# Editing a nanobody against an ArsR/SmtB transcription factor

The starting design is a nanobody that sits against a largely helical surface of an ArsR/SmtB family transcription factor from Ezakiella. All structures and binding effects here come from computation, not measurement.

Target sequence: MEEKYIFNEDTVYDFVEMLKALADSSRLKIIHALMDGTLCVSDISEKTGLGQSLVSHHLSILRAVRAVKPRREGKNIFYTIDDDHVKDIFVKGMNHVSHK

Starting nanobody: QVQLQESGGGLVQAGGSLRLSCAASERLSDIYAMGWFRQAPGREREFLAQIPWDSGSTYYAESVKDRTTISRDNAKNTVYLEMNNLNADDTGIYFCAAQREPRGLSASSYKYWGQGTQVTVSS

Predicted complex (target, then binder):
Amino acid sequence: MEEKYIFNEDTVYDFVEMLKALADSSRLKIIHALMDGTLCVSDISEKTGLGQSLVSHHLSILRAVRAVKPRREGKNIFYTIDDDHVKDIFVKGMNHVSHK
Amino acid sequence: QVQLQESGGGLVQAGGSLRLSCAASERLSDIYAMGWFRQAPGREREFLAQIPWDSGSTYYAESVKDRTTISRDNAKNTVYLEMNNLNADDTGIYFCAAQREPRGLSASSYKYWGQGTQVTVSS
């Protein structure tokens, strides 16, 4: 079953920028850490082994392209994968390259 | 309703620099992200840079990132664009834009636009 999509200059530009943001091993580790739910920067840092400032930097890139979204809870900011489409891209991509 | 006003355009020599300002009618912390675009004659609006509300986590178009800086001054409710090493291809109308919620980087992702300021690069 094929899904419908919009193809124009803006959607192409936005999709290219999203793919560029995903083309980084540290950012893929952050996506992987978020596959199971919502995490703050310190939790992501612990799960990935990346420093907190680097995690925060990568999250800003991922957020700009709508790969992740922030949610404020009190004083803390938590992150999730933006939606199921982003999860599907990650899962299908990883499964594609891992099947030999 | 976010109102935006660009300033700082004009004639610039090739190899020179520009510094544009964009004054916003609301606090910058109340706007999700501010962006800069430009439009060359006969072309579509081109994304240059974005700066989100939560600080200096900036995002740049690949074509200009090595010579461009977006910044902000919350006290003045103003966002700036600096671009160095200008050439004739940088001639165009430069626009400041704002989005209240995350929508992406392209021009259709921004709801609020300034009037634009002309930048002309001469040799």
């Amino acid at each position: 079953m094929e899904e419908k999509y919009i193809f124009n200059e803006d959607t192409v530009y936005d999709f290219v920028e999203m793919l560029k943001a995903l083309a980084d091993s540290s950012r893929l580790k952050i996506i992987h850490a978020l596959m199971d739910g919502t995490l703050c920067v310190s939790d992501i840092s612990e799960k990935t082994g990346l420093g907190q400032s680097l995690v925060s930097h990568h999250l800003s890139i991922l957020r700009a392209v709508r790969a992740v979204k922030p949610r404020r809870e009190g004083k803390n900011i938590f992150y999730t994968i933006d939606d199921d489409h982003v999860k599907d891209i990650f899962v299908k991509g990883m499964n594609h390259v891992s099947h030999k | 309703q976010v109102q935006l006003q660009e300033s700082g355009g004009g004639l610039v020599q090739a190899g020179g620099s520009l510094r544009l300002s964009c004054a916003a009618s609301e606090r910058l912390s109340d706007i999700y992200a501010m962006g800069w675009f430009r439009q060359a004659p006969g072309r579509e609006r081109e994304f240059l840079a974005q700066i989100p509300w939560d600080s200096g986590s900036t995002y740049y178009a690949e074509s200009v990132k090595d010579r461009t800086t977006i910044s902000r001054d919350n006290a003045k409710n103003t966002v700036y664009l600096e671009m160095n090493n200008l050439n004739a291809d940088d001639t165009g109308i430069y626009f400041c834009a704002a989005q209240r919620e995350p929508r992406g980087l392209s021009a259709s992702s921004y709801k609020y636009w300034g009037q634009g300021t002309q930048v002309t690069v001469s040799s």

Numbering runs sequentially along each chain, not by an antibody scheme. The nanobody's CDR3 hydrogen-bonds to target D10 and D14, its CDR2 reaches target E17, R63 and A64, and its CDR1 also meets R63. Framework F47 rests on target Y13, while framework E44 lies near the like-charged target E9.

Edits always name nanobody residues. Each mutant is made from, and compared with, the incumbent, the best design so far.

## P52F + R100K + R103P

P52 in CDR2 grazes target R63. In CDR3, R100 has no steady contact and R103 brushes target R66. What is the expected binding outcome of these edits?

Probably much improved binding, and this mutant becomes the incumbent. F52 packs against target R63 and A64, K100 stays free, and P103 skims target A64 and R66. Nanobody L105 gains packing on target Y13, while W53 leaves target R72. The ring's new packing and the removal of a positive charge near R66 may both help, but neither is isolated.

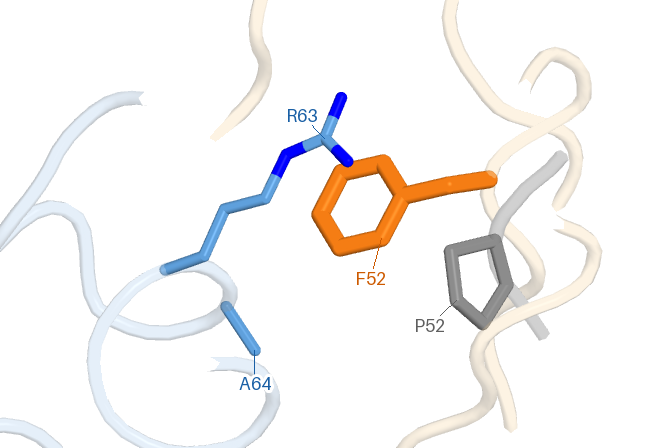
P52F beside target R63 and A64, with the old side chain gray, the new one orange and target residues blue. These views use one predicted model apiece and draw its polar contacts as dashes; some don't hold up in repeat predictions, and the text doesn't count them.

## Q50M + D54Y + Y59I

In CDR2, Q50 grazes target A64, D54 forms a salt bridge with target R63, and Y59 hydrogen-bonds to target E17 and packs on A64. What's the likely effect?

Likely a large loss in binding, with no reliable pose. Tyrosine lacks the charge for the salt bridge and isoleucine lacks the hydroxyl for E17, so either could be responsible.

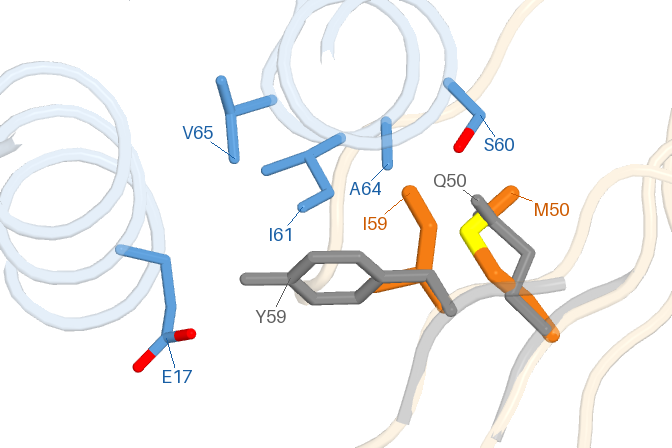
Y59I and Q50M, overlaid on the incumbent's pose, near target E17, S60, I61, A64 and V65.

## F52I + S106D

F52 covers target R63 and A64. S106 in CDR3 packs on target D10 and hydrogen-bonds to D14 through backbone and side chain. Does this mutant gain or lose affinity?

It is predicted to lose a great deal, and its placement is uncertain. An aspartate beside two target aspartates should be repelled, and isoleucine may cover less than the ring.

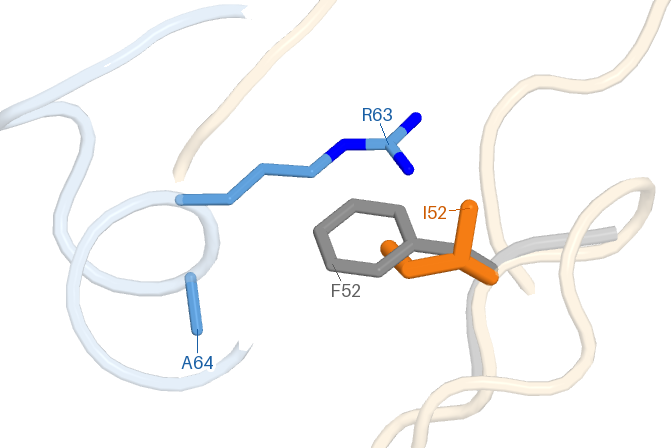
F52I, overlaid on the incumbent's pose, near target R63 and A64.

## L105A

L105 in CDR3 packs against target Y13 and E17, and its backbone hydrogen-bonds to target D14. What binding outcome is expected?

Probably greatly diminished binding, without a dependable pose. Alanine can still offer the backbone bond, so this lone edit suggests that leucine's nonpolar bulk anchors the loop.

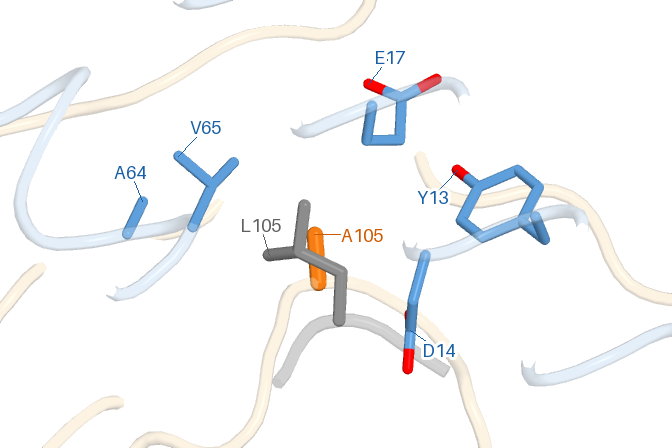
L105A among target Y13, D14, E17, A64 and V65.

## F52Y + S55T

F52 lies on target R63 and A64, and nearby S55 just reaches R63. What's the likely effect of this pair?

Likely a loss in binding. Y52 hydrogen-bonds to the backbone of target R63 and A64 but no longer packs on A64, and T55 brushes target R63 and R72. Burying a hydroxyl may cost more than its bonds repay, though T55 could contribute.

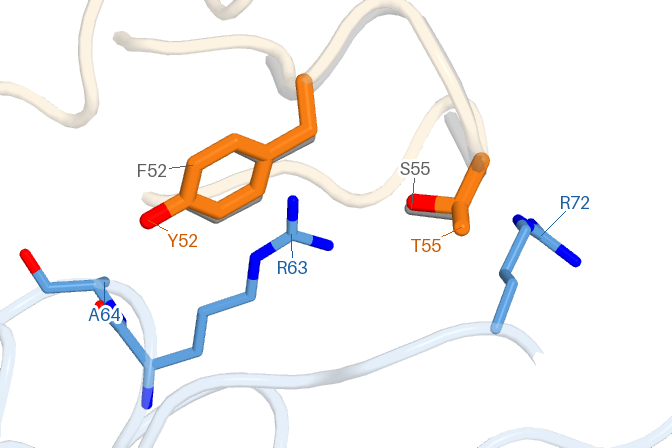
F52Y and S55T near target R63, A64 and R72.

## Q99V + L105R

Q99 in CDR3 has no lasting contact, while L105 rests on target Y13 and E17 and bonds to D14 through its backbone. Does affinity rise or fall?

It is predicted to fall steeply, and no convincing pose emerges. Despite the acids nearby, arginine may be a poor substitute for compact nonpolar packing. V99 might also disturb the loop.

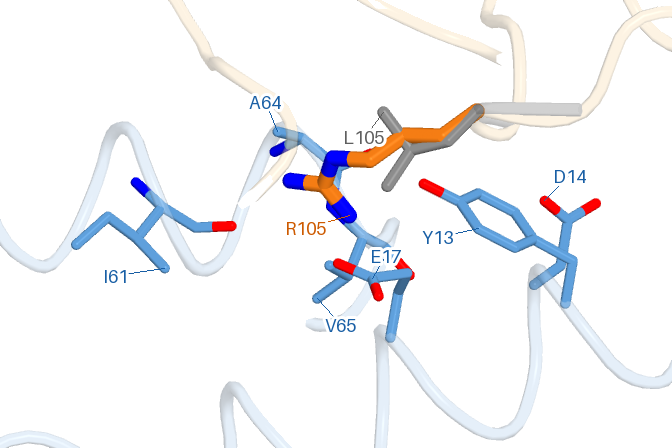
L105R, overlaid on the incumbent's pose, near target Y13, D14, E17, I61, A64 and V65.

## S57Y + Y59W

S57 in CDR2 grazes target S60, and Y59 bonds to target E17 while packing on A64. What is the expected outcome?

Probably much weaker binding, with the pose unresolved. Two larger side chains may crowd the target helix, and tryptophan cannot reproduce tyrosine's hydrogen-bond geometry.

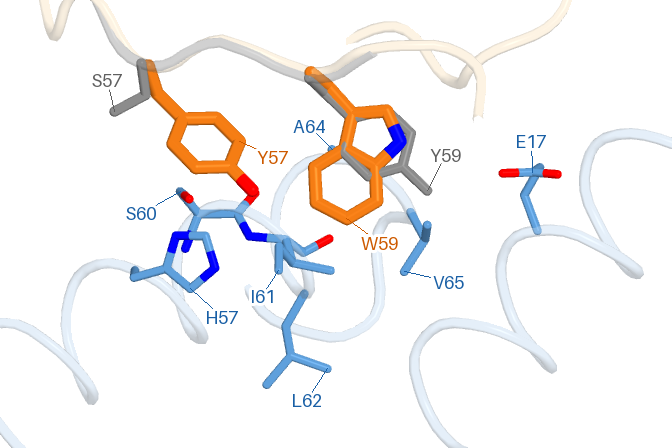
Y59W and S57Y, overlaid on the incumbent's pose, near target E17, H57, S60, I61, L62, A64 and V65.

## Y32F + G104R

Y32 in CDR1 hydrogen-bonds to and packs on target R63. G104 in CDR3 lightly touches target D14 and R66. What's the likely effect?

Likely a gain in binding, making this the incumbent. F32 only grazes R63, but R104 packs against target D14 and R66. That added contact, with a positive charge near the acidic helix, plausibly outweighs the lost bond and the repulsion from R66.

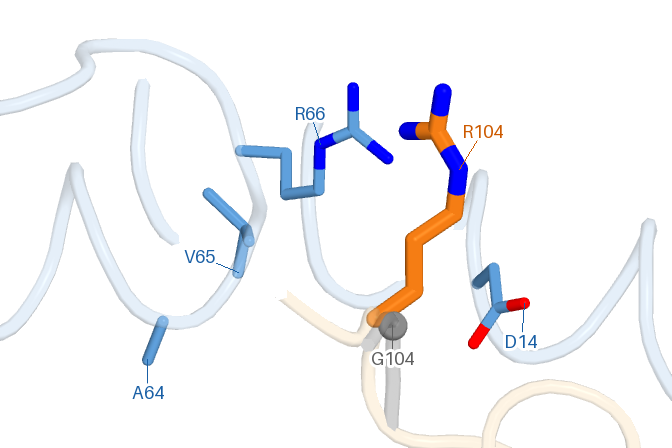
G104R beside target D14, A64, V65 and R66.

## F52W + S106N + S108N

F52 packs on target R63 and A64. In CDR3, S106 bonds to target D14, S108 bonds to target D10, and both pack on D10. Is affinity gained or lost?

A large loss is predicted, with no trustworthy pose. Every edit enlarges a contact residue, so crowding is plausible, but the blame cannot be divided.

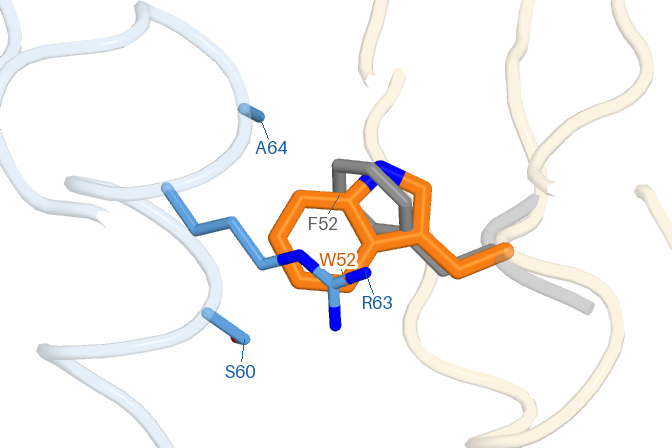
F52W, overlaid on the incumbent's pose, near target S60, R63 and A64.

## S57P + A107V

S57 skims target S60, and A107 in CDR3 skims target D10. What binding outcome is expected?

Probably far weaker binding, and the pose is uncertain. Such light contacts do not explain it, though proline or a branched side chain could distort the loops.

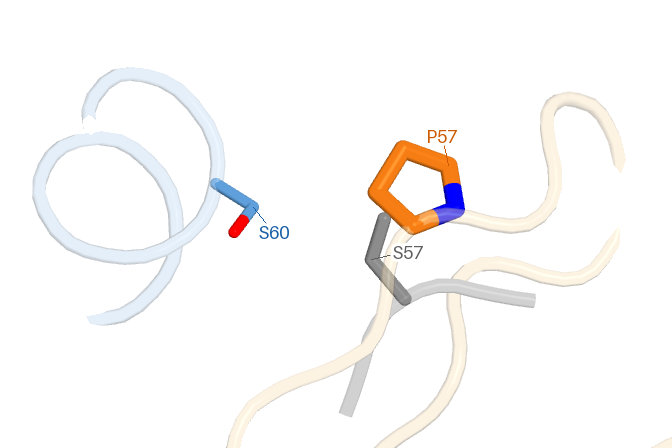
S57P next to target S60.

## R104G

R104 packs against target D14 and R66, close to the latter's positive charge. What's the likely effect of returning to glycine?

Likely a large loss in binding, with no settled pose. With F32 present, the design appears to depend on the arginine, which points to G104R as the source of the earlier gain.

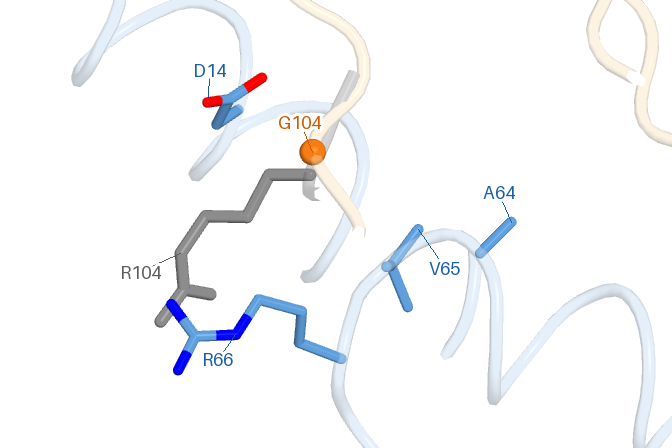
R104G beside target D14, A64, V65 and R66.

## L105N + A107K

L105 now packs on target E17 and A64 and keeps its backbone bond to D14. A107 brushes target D10. Does this mutant gain or lose affinity?

It is predicted to lose heavily and cannot be placed reliably. Asparagine is near leucine in size but polar, which fits a need for nonpolar packing here, although K107 may share the blame.

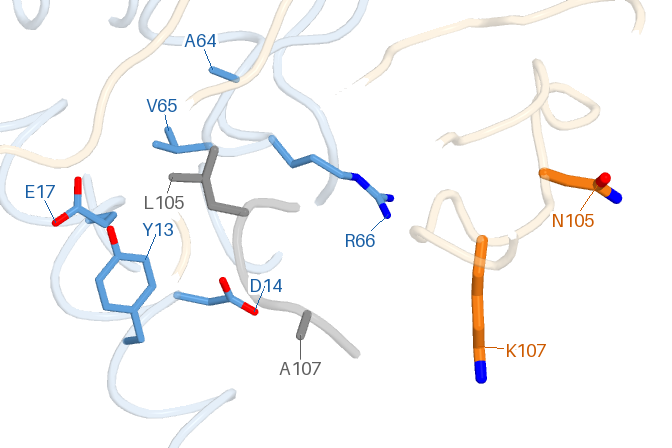
L105N and A107K, overlaid on the incumbent's pose, near target Y13, D14, E17, A64, V65 and R66.

## S106R

S106 sits against target D10 and hydrogen-bonds to D14. What is the expected outcome of an arginine here?

Probably diminished binding. R106 forms salt bridges with target D10 and D14 and packs on them and Y13. Nanobody R104 gains bonds to target D14 and V65, L105 bonds to target Y13, and E44 leaves target E9. However, F47 loses target Y13, and Y59 loses its bond to target E17. The long side chain seems to shift the nanobody, at a cost the new bonds do not cover.

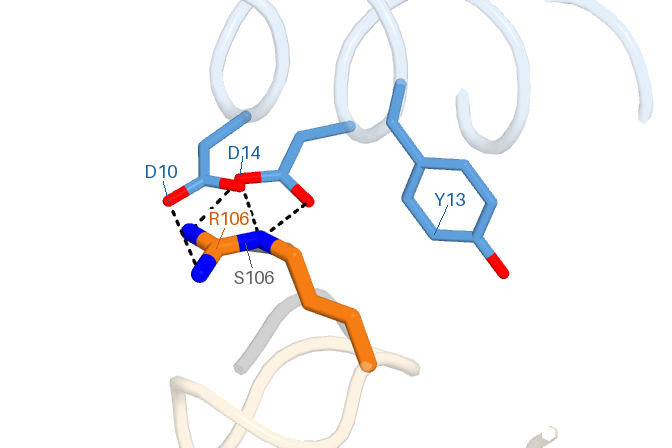
S106R among target D10, Y13 and D14.

## S55D + G56D + R104G

In CDR2, S55 grazes target R63 and G56 has no steady contact. R104 packs on target D14 and R66. What's the likely effect?

Likely a large loss in binding. D55 forms a salt bridge with target R63, D56 finds no partner, and G104 only brushes D14 and R66. The new bridge apparently cannot replace the arginine's packing.

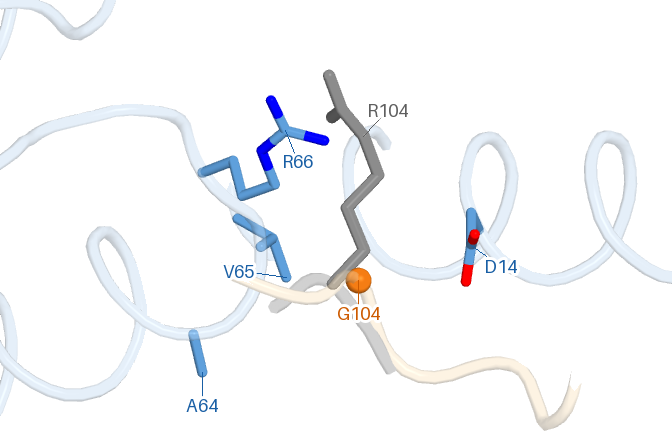
R104G near target D14, A64, V65 and R66.

## S108T + S109V

S108 packs on target D10 and bonds to it through backbone and side chain. S109 just reaches target D14. Does affinity rise or fall?

It is predicted to fall sharply, leaving no credible pose. Threonine keeps a hydroxyl, but both edits add branching close to the backbone, which this turn may not accommodate.

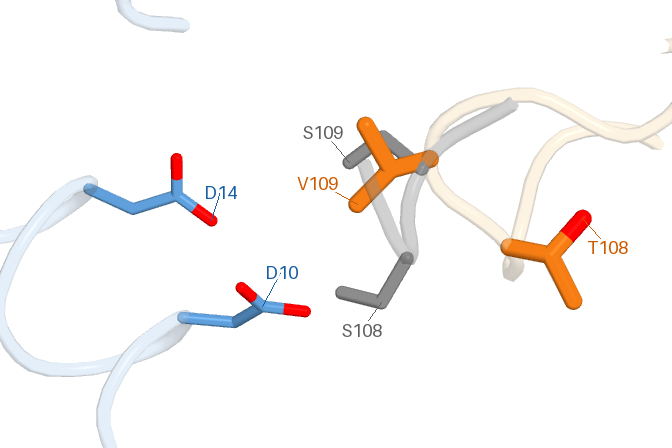
S108T and S109V, overlaid on the incumbent's pose, near target D10 and D14.

## Y59M + R104D + S109H

Y59 bonds to target E17 and packs on I61 and A64. R104 lies against target D14 and R66, and S109 grazes D14. What binding outcome is expected?

Probably greatly diminished binding, with an uncertain pose. Methionine gives up the hydroxyl bond and D104 puts an acid near target D14, both plausible costs.

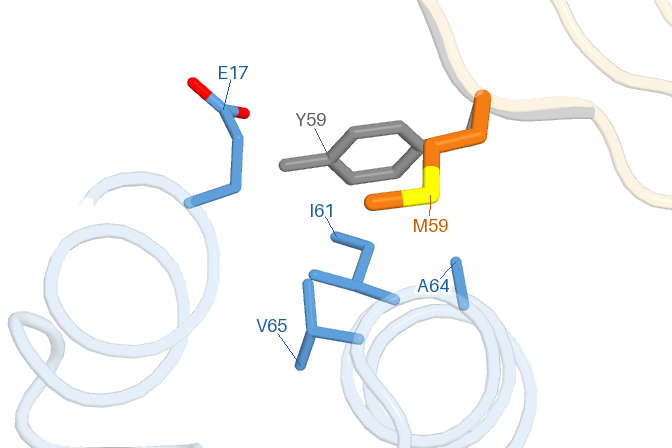
Y59M, overlaid on the incumbent's pose, near target E17, I61, A64 and V65.

## F32Y

F32 makes only glancing contact with target R63. What's the likely effect of restoring tyrosine?

Likely a gain in binding, and this mutant becomes the incumbent. Y32 again hydrogen-bonds to and packs on R63, and the backbone of nanobody P102 gains a bond to target R66. The hydroxyl is the only difference, so Y32F was probably a cost masked by G104R.

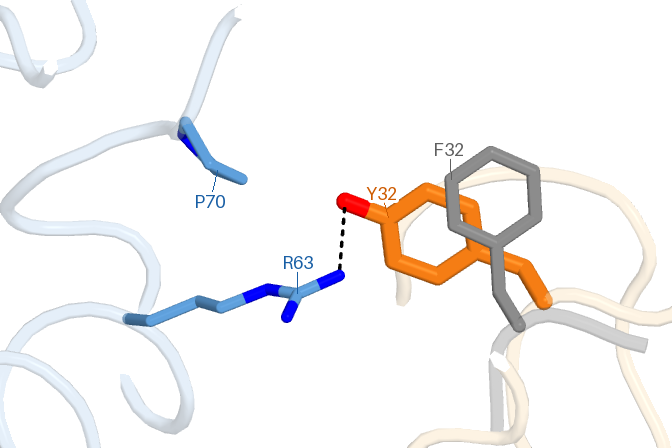
F32Y beside target R63 and P70.

## S55D + P103D + R104G

S55 brushes target R63, P103 skims target A64 and R66, and R104 packs on target D14 and R66. Is affinity gained or lost?

A loss is predicted. D55 and D103 form salt bridges with target R63 and R66 respectively, but G104 keeps only light contact. The backbone bonds from nanobody P102 to target R66 and from S108 to target D10 disappear, suggesting that CDR3 loosens without its proline and arginine.

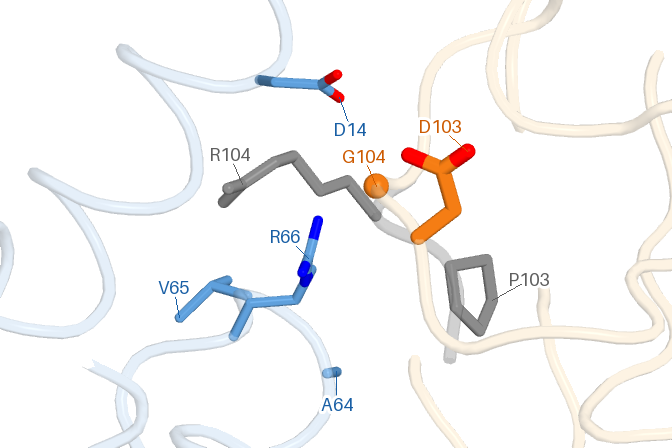
R104G and P103D near target D14, A64, V65 and R66.

## P103E + R104G

P103 lightly touches target A64 and R66, while R104 rests on target D14 and R66. What is the expected outcome?

Probably much weaker binding. E103 and G104 merely graze D14 and R66, and nanobody S108 loses its backbone bond to target D10. No salt bridge offsets the lost packing, which may explain the larger drop.

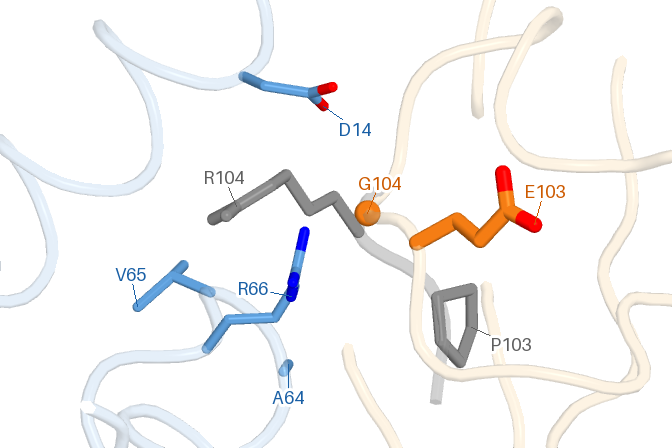
R104G and P103E near target D14, A64, V65 and R66.

## What this target wants

The best design is the F32Y mutant, which differs from the start by P52F + R100K + R103P + G104R. Its interface is modelled with confidence, and it is predicted to bind far better than the start.

Final nanobody: QVQLQESGGGLVQAGGSLRLSCAASERLSDIYAMGWFRQAPGREREFLAQIFWDSGSTYYAESVKDRTTISRDNAKNTVYLEMNNLNADDTGIYFCAAQKEPPRLSASSYKYWGQGTQVTVSS

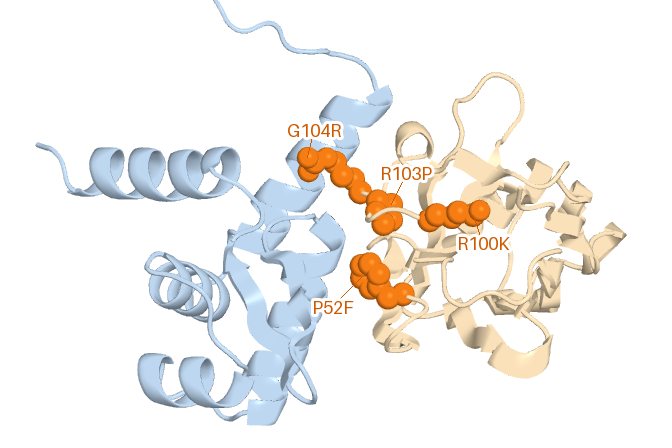
The final complex, with the target pale blue, the nanobody pale orange and side chains that differ from the start as orange spheres.

Along the target's acidic helix, the predictions favor a close-fitting CDR3: arginine at 104 against target D14 and R66, nonpolar leucine at 105 against target E17 and A64, and small serines at 106 and 108 bonding to target D14 and D10. Around target R63, they favor tyrosine's hydroxyl at 32, phenylalanine's ring at 52 and aspartate's charge at 54, with tyrosine at 59 reaching target E17. Single edits support the choices at 32, 104, 105 and 106, while the rest depend on contacts and combined edits.

The predictions argue against shrinking 104 or 105, making 105 polar, enlarging the serines, or adding acids near target D10 and D14. They also discourage trading close packing for salt bridges: every mutant that gained one was predicted to bind more weakly overall.